The target is a DUF503 domain-containing protein from Bacillota.

Target sequence: MFVGVCTLELYIFHAYSLKDKRQVIKSIIDRLKSRYNISVAEVGQNDVWNKSEIGISCVSNSKSQINEVFNKIVDFIDNDERVEITNMEMEIW

Starting minibinder sequence: SSYTFEEAMAILEEARVAAGLPESETKKIEHQFKKRVRRVAGVPDPDADMDALLARLSSDEILDIMRKTAVFFIKLPMYSQEEAEAIFDRVVN

The two are predicted to dock like this:
Amino acid sequence: MFVGVCTLELYIFHAYSLKDKRQVIKSIIDRLKSRYNISVAEVGQNDVWNKSEIGISCVSNSKSQINEVFNKIVDFIDNDERVEITNMEMEIW
Amino acid sequence: SSYTFEEAMAILEEARVAAGLPESETKKIEHQFKKRVRRVAGVPDPDADMDALLARLSSDEILDIMRKTAVFFIKLPMYSQEEAEAIFDRVVN
């Protein structure tokens, strides 16, 4: 059994309040949950208008499946013009 | 600026090839590079002229953006941070 952990740091363009940021982050989190069998939440930068830290976990019996899921998530988020992924860390336990 | 958009993309393409990343990554790399330039330059307009934005940045700033962009994509197939930095450094040196 493998557990994948991915941490993404996001910059949010055009965020002028915590409300603006939270709308964008909630939208992304909800869409990820609907598409992938993962656990996901904002885990840092909660009080900053233009930054967020997203934590993601995925369980599988295949390391390659975990990597594939994380790459799809990264691609999904990278195609969102409202945000930029400024840092990424991935581990498989 | 010491790097035009065309020159930056040529360096990033060499890094993609050196890391053995598929051609489908070229467009994604360009997209993320542009996002990073806009964030660093403080100009969120997705239609802004890239060479105009790059002219506002130092060569060290542009090289850092290129490095972070390349390393991000090289780490997706689970290369270590150190391996990704080494691949990029070989391209720019």

All structures and binding outcomes here come from computation, not from experiment.

## Trial 1: Q32Y

With Q32Y, interaction with the target is predicted to be disfavoured. Gln32, in the binder's second helix, hydrogen-bonds to target Asp78. A bulky phenol may fit this polar site poorly, but the variant cannot be placed reliably. The starting design remains the current lead.

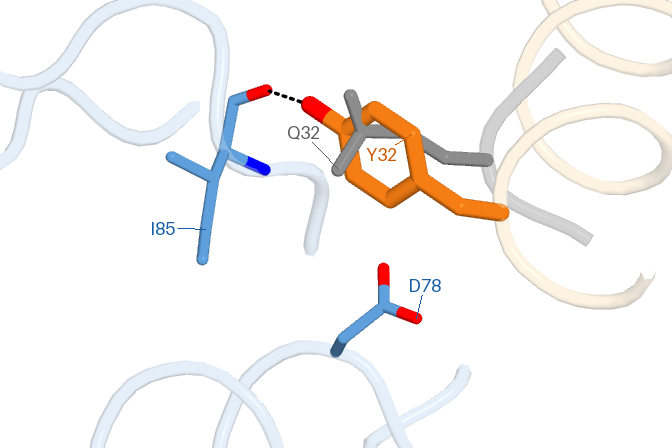
Q32Y beside target Asp78 and Ile85, with the old side chain gray, the new one orange and target residues blue. In every panel, a dashed line is a polar contact in that particular model; only those that persist from model to model count as bonds in the text.

## Trial 2: R39E

On this prediction, R39E would make binding far weaker. Binder Arg39, in helix 2, lies against target Tyr11, Phe13, Glu84 and Thr86 and forms a salt bridge with Glu84. The variant's pose is uncertain, but reversing the charge probably turns that attraction into repulsion.

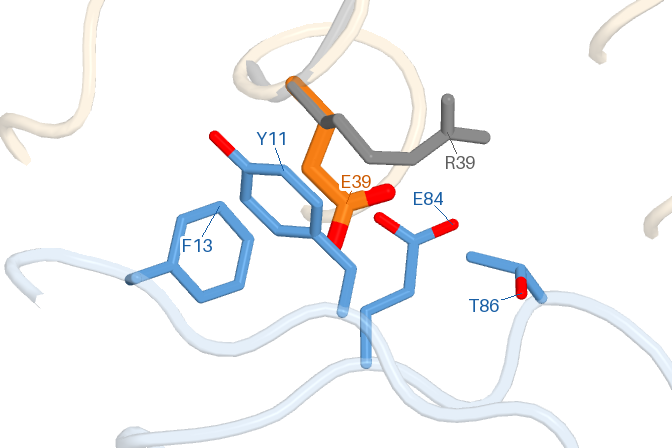
R39E laid onto the earlier design's pose, with target Tyr11, Phe13, Glu84 and Thr86.

## Trial 3: K35L

K35L is computed to be a large regression from the current lead. From binder helix 2, Lys35 hydrogen-bonds to the target backbone at Asp78, Asp80 and Val83 and rests against Glu81 and Glu84. Leucine's side chain cannot donate to backbone carbonyls, a likely cause of the loss, although its own contacts are unresolved.

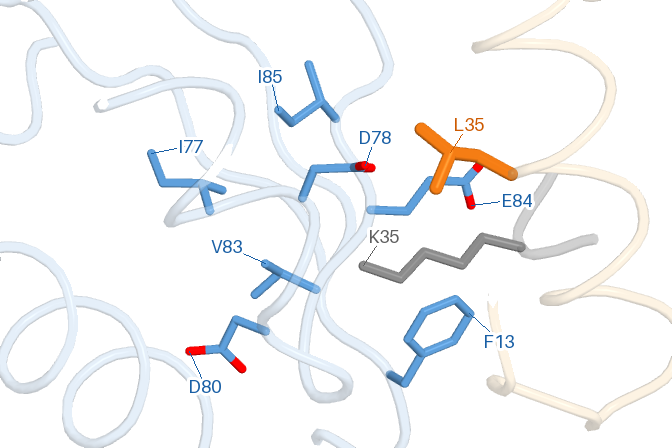
K35L with target Phe13, Ile77, Asp78, Asp80, Val83, Glu84 and Ile85.

## Trial 4: I65M

I65M strengthens predicted binding to the target. Neither isoleucine nor methionine keeps contact with the target from this site in binder helix 4, and binder Arg36 loses its hydrogen bond to the backbone of target Ile85. The contacts do not explain the gain. The variant becomes the current lead.

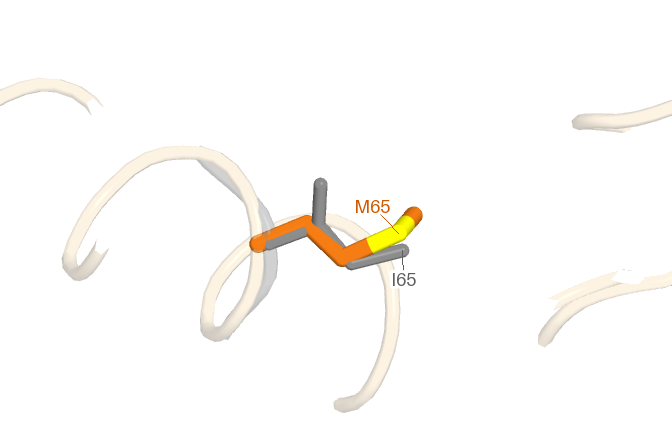
I65M, with no target residue close enough to draw.

## Trial 5: K75H

Under the K75H substitution, interaction is expected to be disfavoured. Lys75, in binder helix 4, forms a salt bridge with target Glu89 and hydrogen-bonds to the backbone of target Met88. Histidine is shorter and mostly neutral, so it may sustain neither interaction; the model gives it no dependable placement.

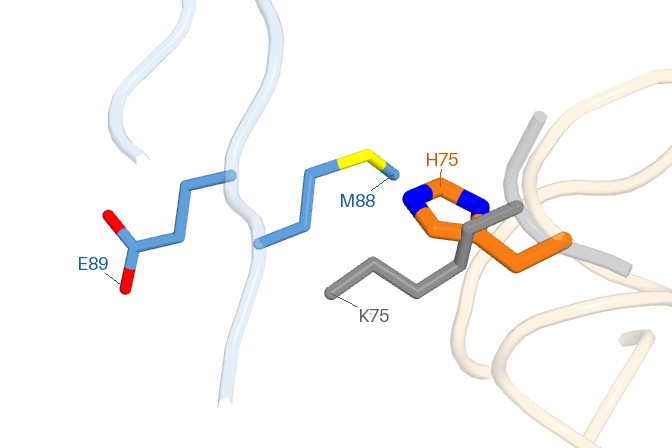
K75H with target Met88 and Glu89.

## Trial 6: R39K

As modelled, R39K would make binding far weaker. Lysine keeps the charge that pairs binder Arg39 with target Glu84, yet the variant has no trustworthy pose. Together with R39E, this suggests that arginine's reach and flat guanidinium group matter beside target Tyr11 and Phe13, and that charge alone is insufficient.

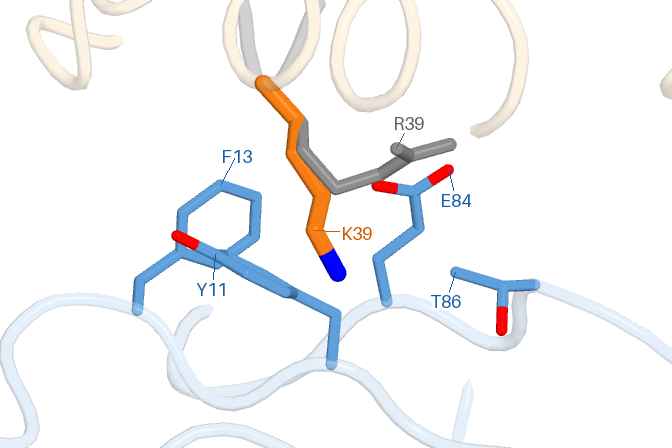
R39K laid onto the earlier design's pose, with target Tyr11, Phe13, Glu84 and Thr86.

## Trial 7: F72L

F72L is a large predicted improvement on the current lead, and is carried forward. In binder helix 4, Phe72 touches target Val74, Ile85 and Met88, whereas leucine touches only Ile85. Elsewhere, binder Gln32 gains a hydrogen bond to the Ile85 backbone, binder Arg36 recovers its own, and binder Lys35 adds a salt bridge with target Asp78. The smaller hydrophobic side chain may let helix 2 settle into better polar contact.

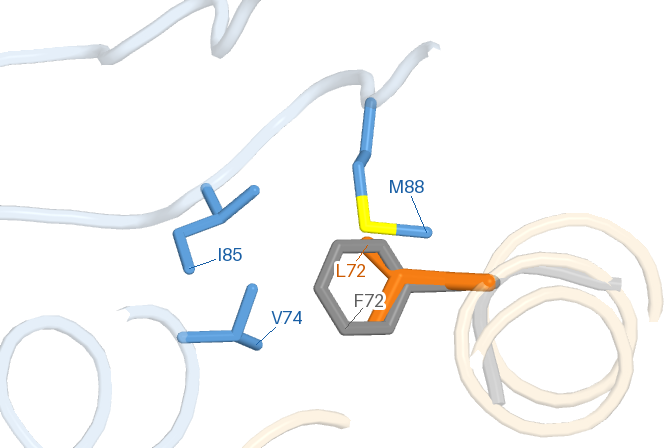
F72L with target Val74, Ile85 and Met88.

## Trial 8: E25A

E25A greatly weakens computed binding. Position 25, in binder helix 2, has no lasting target contact before or after. Binder Leu72 gains contact with target Met88 while binder Met78 loses target Met90, shifts that do not clearly account for so large a loss.

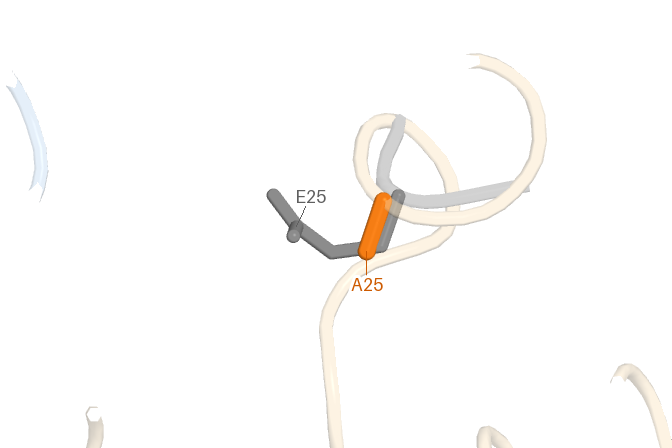
E25A, with no target residue near enough to show.

## Trial 9: Q32Y

With Q32Y, now made in the lead carrying I65M and F72L, interaction is predicted to be strongly disfavoured. Binder Gln32 here hydrogen-bonds to the backbone of target Ile85. Tyrosine again leaves the pose in doubt, and its losses in both backgrounds suggest that a slim, flexible amide suits the site better.

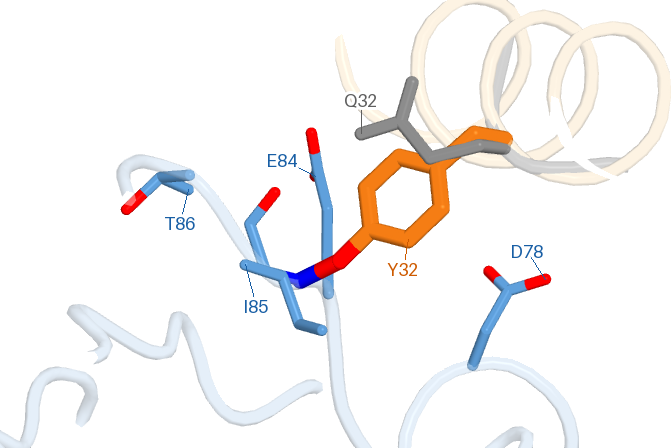
Q32Y with target Asp78, Glu84, Ile85 and Thr86.

## Trial 10: R36Y

On this prediction, R36Y would make binding much weaker. Arg36, in binder helix 2, lies along target Glu84, pairs with its charge and hydrogen-bonds to the neighbouring Ile85 backbone. A neutral, rigid ring probably cannot reproduce that combination, though where it sits is uncertain.

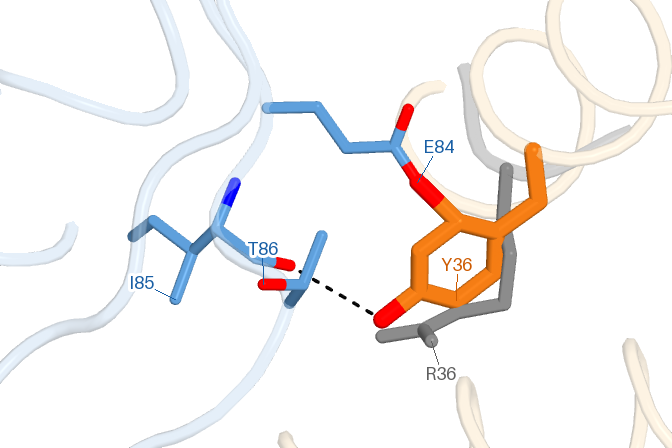
R36Y with target Glu84, Ile85 and Thr86.

## Trial 11: P22S and E25A

P22S with E25A is modelled as a large regression from the current lead. Neither binder position, 22 in a loop or 25 in helix 2, holds a target contact in either form. Binder Met78 gains contact with target Asn67, which does not explain the decline. E25A is costly alone, so this trial cannot assign a share to P22S.

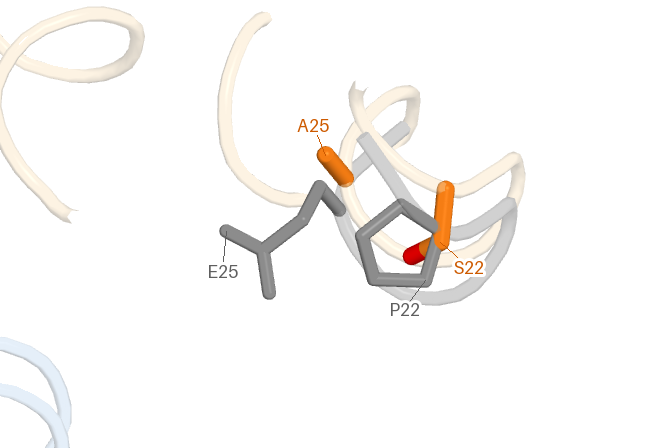
P22S and E25A, with no target residue close enough to draw.

## Trial 12: E25A and D47G

E25A with D47G sharply weakens predicted binding. Like position 25, binder loop position 47 makes no persistent target contact before or after. Binder Leu72 and Met78 gain contacts with target Met88 and Asn67, respectively, leaving the loss unexplained. Added contacts need not mean a better design.

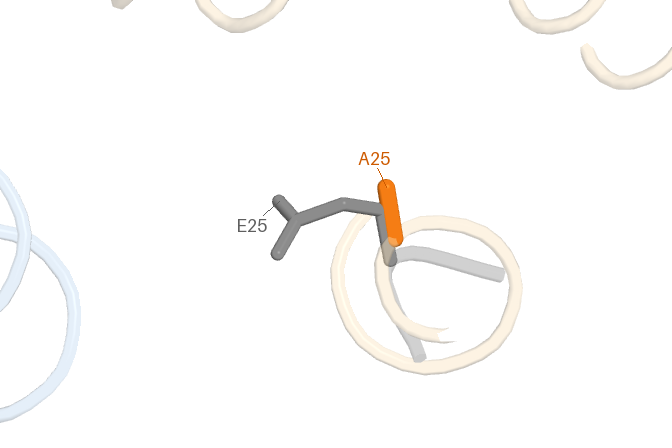
E25A from the paired substitution, with no target residue near enough to show.

## Trial 13: Q32G and L76I

Under Q32G and L76I together, interaction is expected to be strongly disfavoured. Binder Gly32 loses glutamine's bond to the target Ile85 backbone and only grazes Asp78. In binder helix 4, Leu76 nestles against target Asn71, Val74 and Met88, its backbone hydrogen-bonding to Asn67 and Asn71; the β-branched isoleucine retains only Met88.

Binder Lys35 also loses its salt bridge, and binder Arg36 its packing against target Glu84 and bond to Ile85. New contacts from binder Leu72 to target Met88 and binder Lys75 to target Asn87 apparently do not compensate. Either substitution, or both, could be responsible.

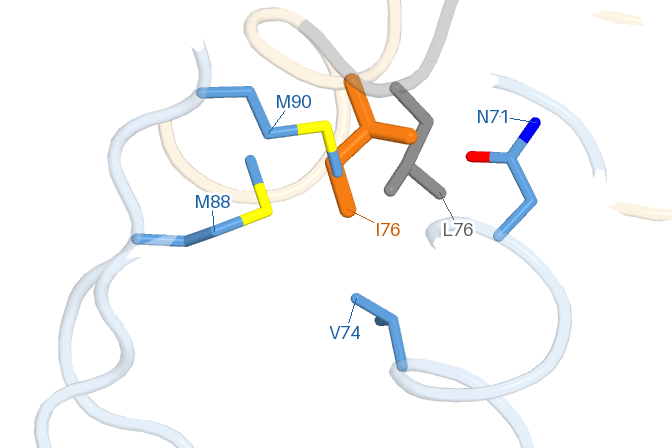
L76I with target Asn71, Val74, Met88 and Met90.

## Trial 14: P22S

As computed, P22S alone would make binding far weaker. Neither proline nor serine steadily engages the target from this binder loop, so contacts offer no explanation. Proline's restricted backbone may help hold the loop in a useful shape.

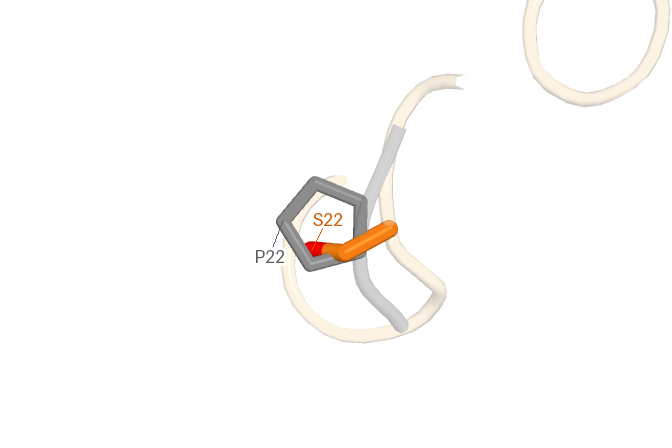
P22S, with no target residue close enough to draw.

## Trial 15: D47G and P77A

D47G with P77A is a predicted improvement on the current lead, and both are kept. Binder loop position 47 still has no stable target contact. In binder helix 4, Pro77 brushes target Asn67, whereas alanine keeps no contact and neighbouring Met78 now rests against Asn67. Removing proline may relax the end of the helix, but neither substitution is tested alone, so neither can take the credit.

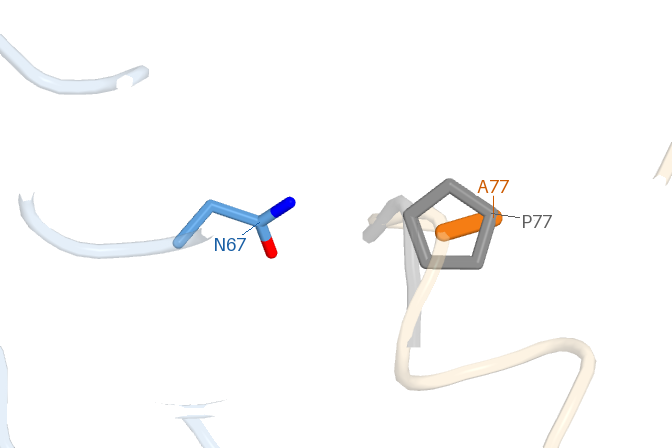
P77A with target Asn67.

## Trial 16: R38K

R38K leaves predicted binding about unchanged. Arg38, in binder helix 2, forms a salt bridge with target Glu81, while lysine makes no lasting contact. That bridge therefore seems to contribute little. The current lead keeps Arg38.

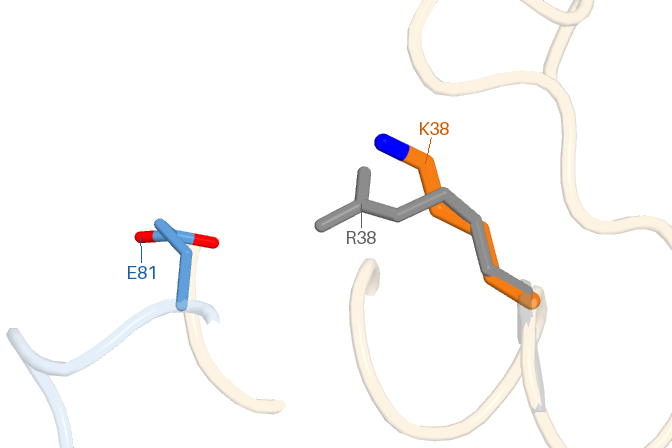
R38K with target Glu81.

## The resulting design

The best design overall comes from trial 15. It carries D47G, I65M, F72L and P77A, has a confidently modelled interface, and is predicted to bind far better than the start.

Final sequence: SSYTFEEAMAILEEARVAAGLPESETKKIEHQFKKRVRRVAGVPDPGADMDALLARLSSDEILDMMRKTAVLFIKLAMYSQEEAEAIFDRVVN

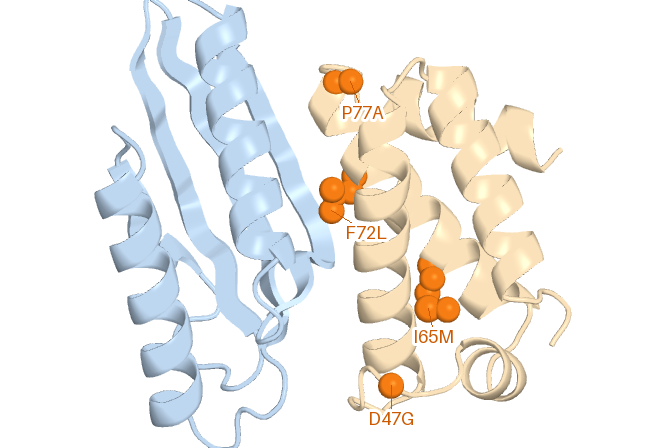
The whole final complex, target pale blue and binder pale orange, with side chains that differ from the start as orange spheres.

## What this target wants from a binder

The predictions favour a helix that presents long, positively charged side chains to the target's acidic stretch from Asp75 to Glu84 and donates hydrogen bonds to its backbone. On the binder, this means lysine at 35, arginine at 36 and 39, and the neutral amide of glutamine at 32. Lysine is tolerated in place of Arg38, but not Arg39. Binder Lys28 and His31 also meet this stretch, though neither is varied.

From helix 4, the predictions favour binder Lys75 beside target Glu89, leucine over phenylalanine at 72 against target Ile85, and probably Leu76 against target Asn71, Val74 and Met88. At binder positions without steady target contact, they prefer Pro22, Glu25, Met65, and Gly47 together with Ala77. They weigh against tyrosine at 32 or 36, removing the positive charge at 35, 39 or 75, and combining Gly32 with Ile76.